Nanobody design against a bacterial PqqD family protein

The target was a bacterial PqqD family protein, with this sequence: MSTPNEAPSLETAYRPRAELQSTVMEGEAVIVDLKSNLYFTLNATGTLVWETLERGAPLREAVARLQEHFEVTEAQARADVESLAKELLSSGLIHPRAD

The starting nanobody, numbered sequentially along its chain, was: EVQLVESGGGLVEAGGSLRLSCVASGLTFSTYAMAWFRQVPGQEREFVSHITSSGMIAYYADSVKGRFTISRDNAKNAMYLQMNELKPDDTAVYYCAAAFRILTNVADPNLYDFWGQGTQVTVSS

Here is the predicted structure of the unmutated complex.
């Protein structure tokens, strides 16, 4: 079994798990995991990434969106997206799409 | 030097009210999510409430919903917890906490970067 296929990839689209509810207010999101009854909040950076994932877009589009809305380098935006994707995966909030 | 300083604790009769304050310094307050946790000796810290950096979204533990209200004033670098209808089970040391994170599991104390020293709330029956 290969762990690289479970690691974040900028070319991969990830999908929020179906049991989640989310809402956005003033550029900050909350995610409620209905199965575990856990609550997560996302700051402005995280919310923009989350919205990209909800549209089914690959992580590289999230990098572009962060640079469009924030004063960050491409390298920093990439690191933030990769770090967030790892946290979302480990928290069970997203899963990779094969396609 | 980040400092979070709680105040407003004290002794109160069951059914009464208290208002806790947390004043922050050494950080850009408006970029931090904030939370209240509480702890009884011999137990782990228990999540009480969380408020997003903008103040627009707030969350509460089930045990305090409808009785406690979290708020913040970013211009004053302050967070508050209005505690109404207090019960003896609310007796604890209350801590404010701050998180500068992209994703926060609101109830996980390990995800908060800075903590205050705590203020004692004692509710007598």
């Amino acid at each position: 079994m290969s762990t690289p296929n479970e690691a974040p990839s900028l070319e991969t689209a990830y999908r929020p798990r179906a049991e989640l509810q989310s809402t956005v207010m003033e550029g900050e999101a909350v995610i409620v995991d209905l199965k575990s009854n856990l609550y997560f909040t996302l700051n402005a950076t995280g919310t923009l990434v989350w919205e990209t994932l909800e549209r089914g877009a690959p992580l590289r589009e999230a990098v572009a969106r962060l640079q469009e809305h924030f004063e960050v380098t491409e390298a920093q935006a990439r690191a933030d997206v990769e770090s967030l994707a790892k946290e979302l995966l480990s928290s069970g909030l997203i899963h990779p799409r094969a396609d | 030097e980040v400092q979070l300083v709680e105040s407003g604790g004290g002794l109160v009769e069951a059914g009464g009210s208290l208002r806790l304050s947390c004043v922050a310094s050494g950080l850009t307050f408006s970029t931090y999510a904030m939370a209240w946790f509480r702890q009884v000796p011999g137990q782990e810290r228990e999540f009480v409430s969380h408020i997003t950096s903008s103040g627009m979204i707030a969350y509460y533990a089930d045990s305090v919903k409808g009785r406690f209200t979290i708020s913040r004033d970013n211009a004053k670098n302050a967070m508050y917890l209005q505690m109404n209808e207090l019960k003896p089970d609310d007796t604890a040391v209350y801590y404010c906490a701050a998180a500068f994170r992209i994703l926060t599991n609101v109830a996980d104390p390990n995800l908060y970067d800075f903590w205050g020293q705590g203020t004692q709330v004692t509710v007598s029956s």

All structures and effects on binding were computed, and none was tested by experiment.

Trial 1 changed A to S at position 58, a CDR2 residue with no stable contact with the target. The predicted verdict was an equivalent binder, and the starting design remained the running best. Serine made no lasting contact either, so its hydroxyl probably had nothing to offer the interface.

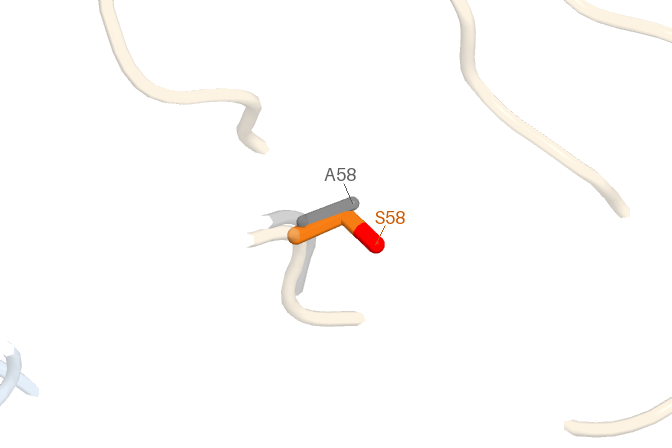
A to S at position 58, with the old side chain gray and the new one orange; target residues, blue in close-ups, were too distant to draw. Each close-up shows one of several predicted models, with close polar atoms joined by dashes; only those that persist from model to model count as bonds in the text.

Trial 2 changed N to R at position 105 in CDR3, where asparagine rested against target F40. The mutation was predicted to benefit binding and was carried forward. Arginine lay against both L38 and F40 on a target strand, and binder V106 also reached F40, although binder R101 lost its salt bridge to target E87. The long arginine stem may have covered more of this hydrophobic patch while leaving its charged tip in water.

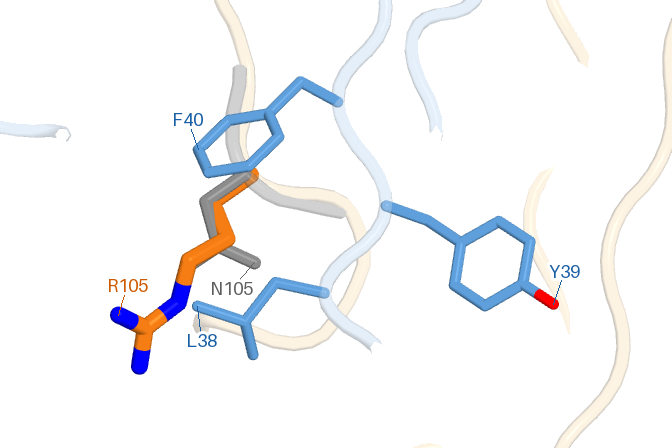
N to R at position 105, with target L38, Y39 and F40.

Trial 3 changed L to Y at position 103 in CDR3, where leucine sat among target F40, L42, E87, L88 and L93. This seemed to diminish predicted affinity greatly, and leucine was kept. The variant could not be placed reliably on the target. The larger, rigid ring and its hydroxyl probably did not fit this mostly hydrophobic pocket between strand and helix.

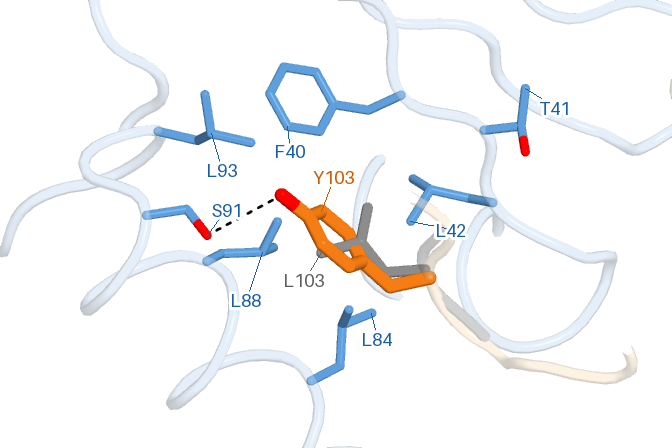
L to Y at position 103, with target F40, L42, L84, L88 and L93.

Trial 4 combined I to M at position 57 in CDR2 with R to W at position 105. Isoleucine had touched target M25 and V30, and arginine target L38 and F40. With both applied, binding was expected to stay about as strong, and neither was adopted. The nanobody took a different pose, with its M57 against target F40, L42 and L88 and its W105 lacking a stable partner. The tie therefore said little about either residue in the original arrangement.

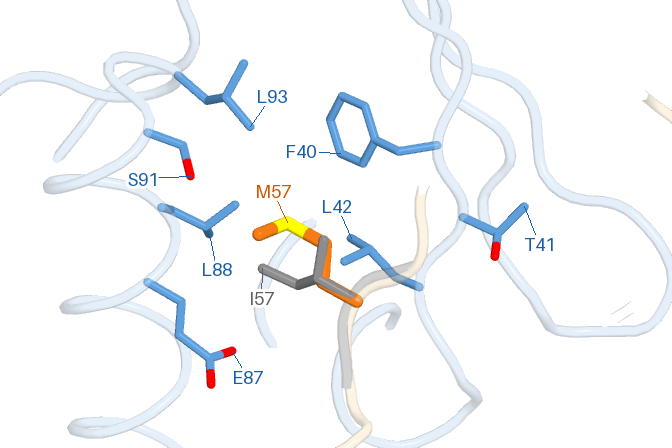
I to M at position 57, with the old binder laid onto the new pose beside target F40, L42 and L88.

Trial 5 changed T to N at position 104 in CDR3, whose backbone was hydrogen-bonded to that of target T41. The variant showed much poorer predicted binding and was dropped. The backbone bond survived, but the pose shifted. Binder H50 lost its hydrogen bond to target T41, binder S53 its backbone hydrogen bond to target E28, and binder V106 its contact with target F40. A more polar amide in place of threonine may have been hard to accommodate here.

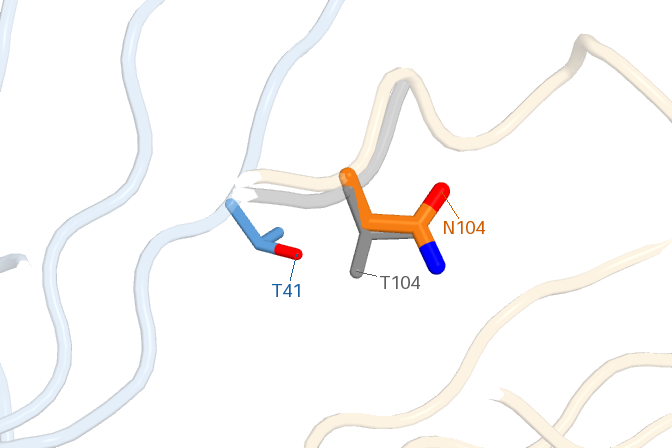
T to N at position 104, with target T41.

Trial 6 changed M to H at position 56 in CDR2, where methionine lay against target M25 and E26. The computed verdict was a comparable binder, so methionine stayed. Histidine touched only E26, which suggested that the contact with M25 added little.

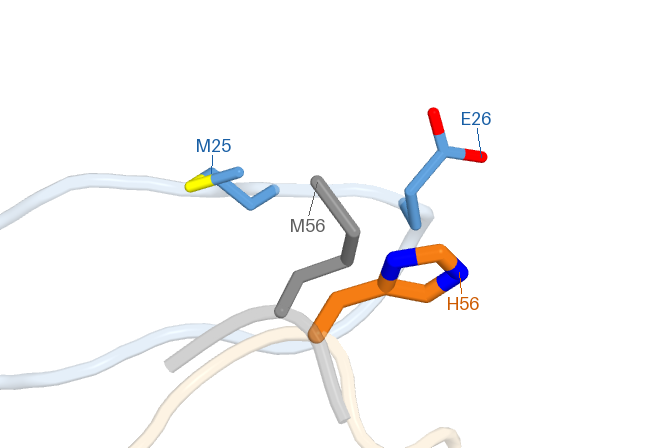
M to H at position 56, with target M25 and E26.

Trial 7 changed T to L at position 104, again replacing the threonine whose backbone paired with target T41. The mutation was predicted to help binding and joined R105 in the running best. Leucine kept the backbone bond and added no contact. Binder H50 lost its hydrogen bond to target T41, and binder T52 and Y59 lost their packing against target T41 and V30, respectively. The contacts did not explain the gain, though a nonpolar side chain may have supported the loop's bound shape.

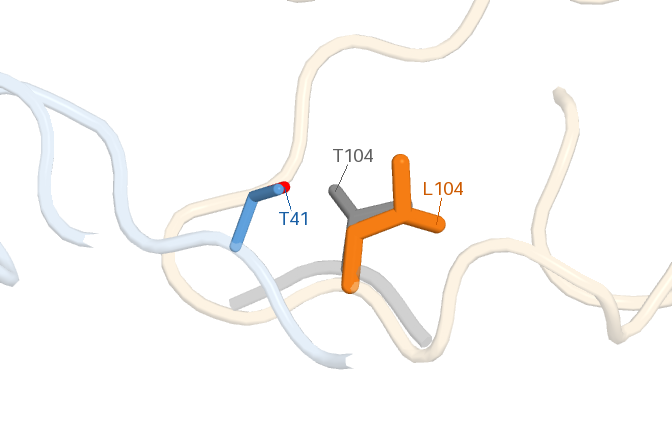
T to L at position 104, with target T41.

Trial 8 combined Y to D at position 59 in CDR2 with L to R at position 104. Tyrosine had leaned on target Y39, and leucine had made the backbone bond to target T41. The pair seemed to reduce modeled affinity sharply and was discarded. No dependable pose emerged. New charges near the target strand may have been costly, but this trial could not separate the two mutations.

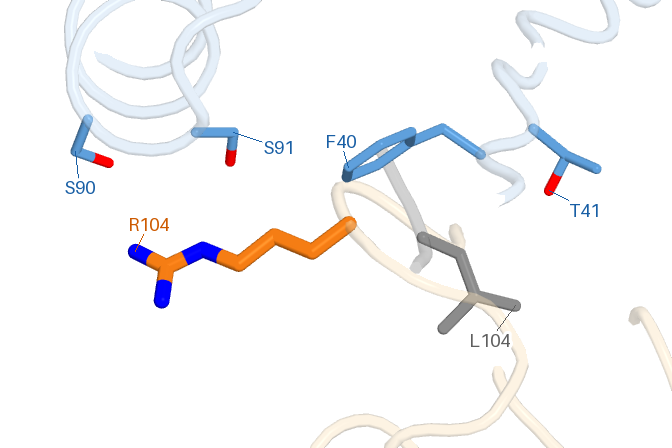
L to R at position 104, with the variant laid onto the earlier pose beside target F40, T41, S90 and S91.

Trial 9 combined R to Y at position 101 with R to M at position 105, both in CDR3. The first arginine had only grazed target N43, while the second covered target L38 and F40. With both applied, binding was expected to weaken greatly, so the arginines stayed. The pose was too uncertain to read contacts from. Removing the charges may have altered how the loop sat, but neither mutation could be blamed alone.

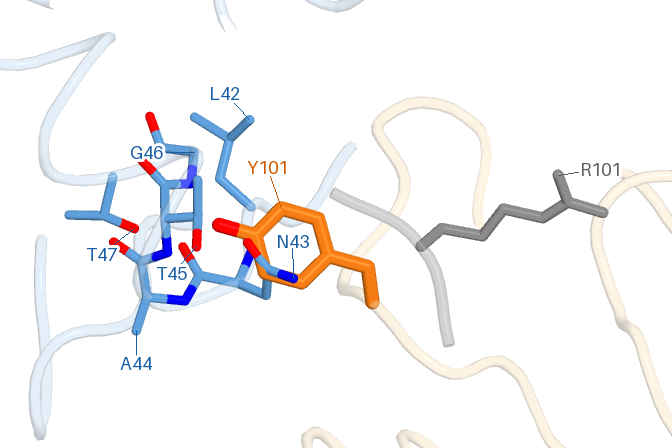
R to Y at position 101, with the variant laid onto the earlier pose beside target L42 through T47.

Trial 10 changed I to R at position 102 in CDR3, where isoleucine paired its backbone with target N43 and touched target N43 and L84. The variant showed essentially unchanged predicted binding and was not adopted. Arginine kept the N43 contacts and exchanged L84 for packing and a salt bridge with target D80, while binder R101 gained a backbone hydrogen bond to N43. The polar gains apparently just offset the lost hydrophobic contact.

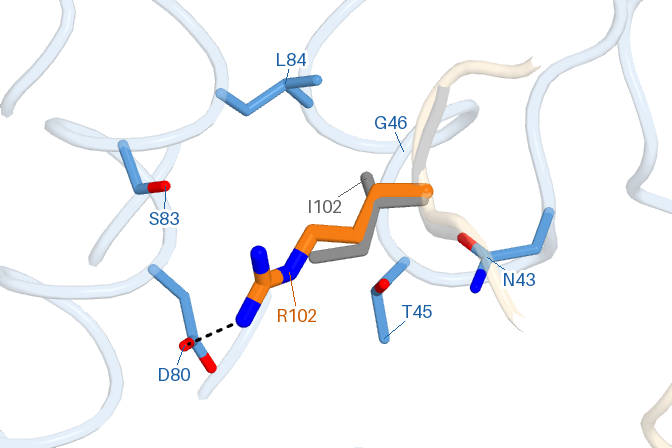
I to R at position 102, with target N43, D80 and L84.

Trial 11 changed H to N at position 50 in CDR2, where histidine pressed against target T41. The predicted verdict was a severely impaired binder, and histidine was retained. Asparagine had no lasting contact, and the nanobody bound in another pose. The ring may have filled space beside T41 that the smaller amide could not, helping to orient the binder.

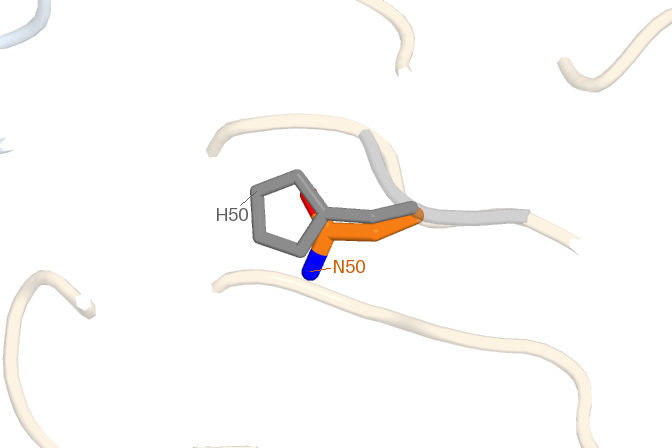
H to N at position 50, with the old binder laid onto the new pose and no target residue near enough to draw.

Trial 12 changed R to L at position 105, replacing the arginine that lay across target L38 and F40. The mutation was predicted to be highly detrimental to binding and was rejected. The pose changed, leaving leucine without a stable target contact. Hydrophobicity alone was apparently insufficient here, and arginine's reach or its polar end may have mattered.

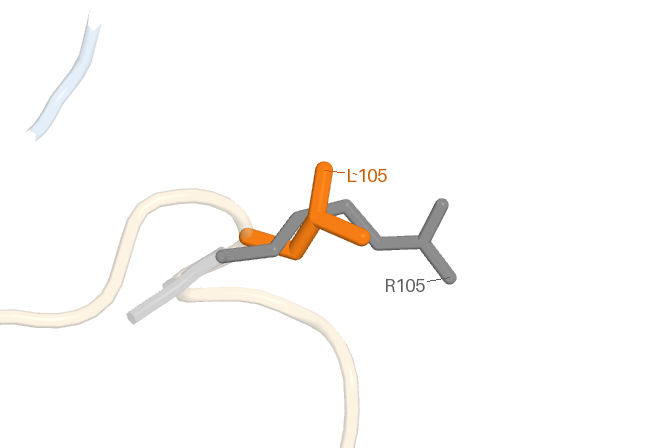
R to L at position 105, with the old binder laid onto the new pose and no target residue near enough to draw.

Trial 13 changed Y to F at position 59, where tyrosine touched target Y39. This seemed to leave predicted affinity intact, and the running best kept tyrosine. Phenylalanine touched target V30, Y39 and T41. The hydroxyl appeared dispensable, and the wider packing brought no clear advantage.

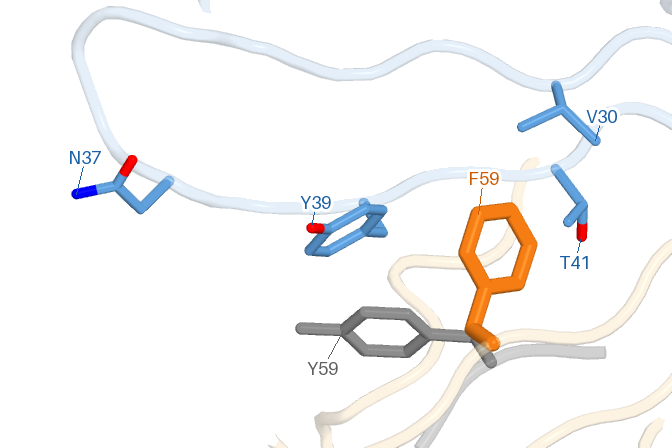
Y to F at position 59, with target V30, Y39 and T41.

Trial 14 combined I to V at position 102 with L to T at position 104. Isoleucine had touched target N43 and L84, and the two backbones had paired with target N43 and T41, respectively. With both applied, binding was expected to weaken, and neither was kept. Those contacts all persisted. Binder H50 regained its hydrogen bond to target T41 and binder T52 its packing there, while binder M56 lost target M25. Restoring threonine probably undid the gain of trial 7, though the smaller valine may have contributed.

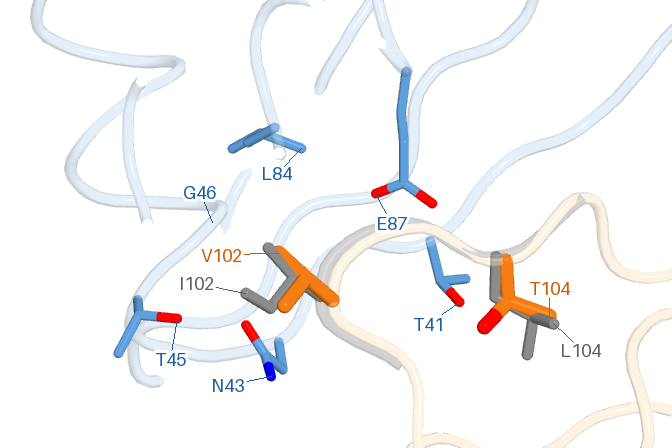
I to V at position 102 and L to T at position 104, with target T41, N43 and L84.

Trial 15 changed L to A at position 103, the leucine surrounded by target F40, L42, E87, L88 and L93. The variant showed far poorer computed binding and was set aside. No reliable pose was found. Alanine probably left the pocket largely empty, which, together with the tyrosine result, suggested a need for a nonpolar side chain of about leucine's size.

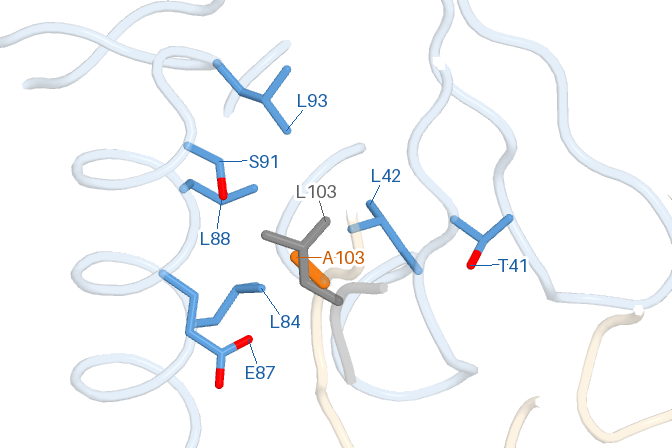
L to A at position 103, with target L42, L84, E87, L88 and L93.

Trial 16 changed L to R at position 104, this time alone, at the backbone pairing with target T41. The modeled verdict was a greatly impaired binder, so leucine stayed. Arginine kept the backbone bond and added a salt bridge to target E28, a hydrogen bond to T41 and packing against target T41 and N43. However, binder H50 lost its packing against T41, and binder S54 lost a hydrogen bond to E28. Arginine may have competed with CDR2 for these partners and paid more to shed water than its new contacts returned.

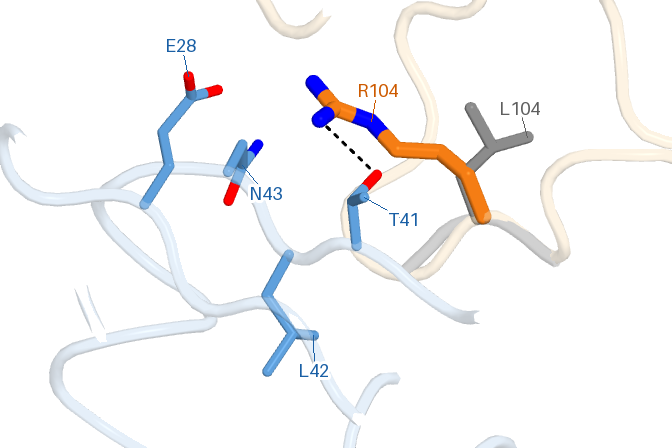
L to R at position 104, with target E28, T41, L42 and N43.

Trial 17 combined S to L at position 54 with M to Y at position 56, both in CDR2. Serine had hydrogen-bonded to target E28 through backbone and side chain, and methionine had touched target M25 and E26. The pair was predicted to benefit binding and was carried forward. Leucine kept the backbone bond and lay against E28, tyrosine rested on E26, and binder T52 regained its packing against target T41. The larger side chains may have covered the carbon stems of the glutamates, but neither mutation was tried alone.

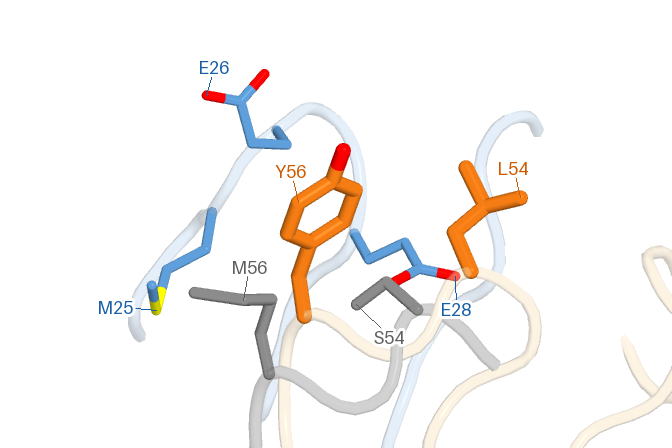
S to L at position 54 and M to Y at position 56, with target M25, E26 and E28.

The best design overall carried S to L at position 54, M to Y at position 56, T to L at position 104 and N to R at position 105. It was predicted to bind far better than the starting nanobody, with a confidently modeled interface. Its sequence was: EVQLVESGGGLVEAGGSLRLSCVASGLTFSTYAMAWFRQVPGQEREFVSHITSLGYIAYYADSVKGRFTISRDNAKNAMYLQMNELKPDDTAVYYCAAAFRILLRVADPNLYDFWGQGTQVTVSS

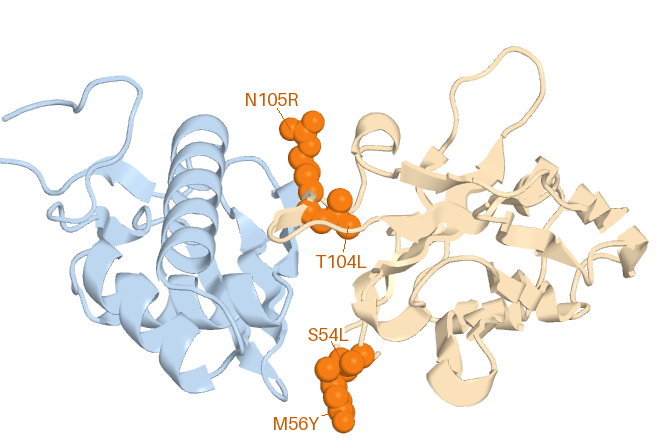
The whole final complex, with the target pale blue, the binder pale orange and the side chains that differ from the start as orange spheres.

The predictions favored a CDR3 whose backbone at positions 102, 104 and 106 paired with target N43, T41 and Y39. Along that stretch they favored leucine at binder position 103 to fill the pocket around target F40, L42, L88 and L93, leucine at 104, and arginine at 105 over target L38 and F40. Binder position 102 accepted either isoleucine against target L84 or arginine reaching target D80.

In CDR2, the predictions favored histidine at position 50 against target T41, and leucine at 54 together with tyrosine at 56 over target E28 and E26. Binder positions 52 to 54 supplied hydrogen bonds to E28, binder I57 covered target M25 and V30, and either tyrosine or phenylalanine served at 59 against target Y39. The changes to avoid, by prediction, were alanine or tyrosine at 103, asparagine or arginine at 104, leucine at 105 and asparagine at 50, as well as tyrosine at 101 combined with methionine at 105. Added contacts, even salt bridges, did not by themselves mean better predicted binding.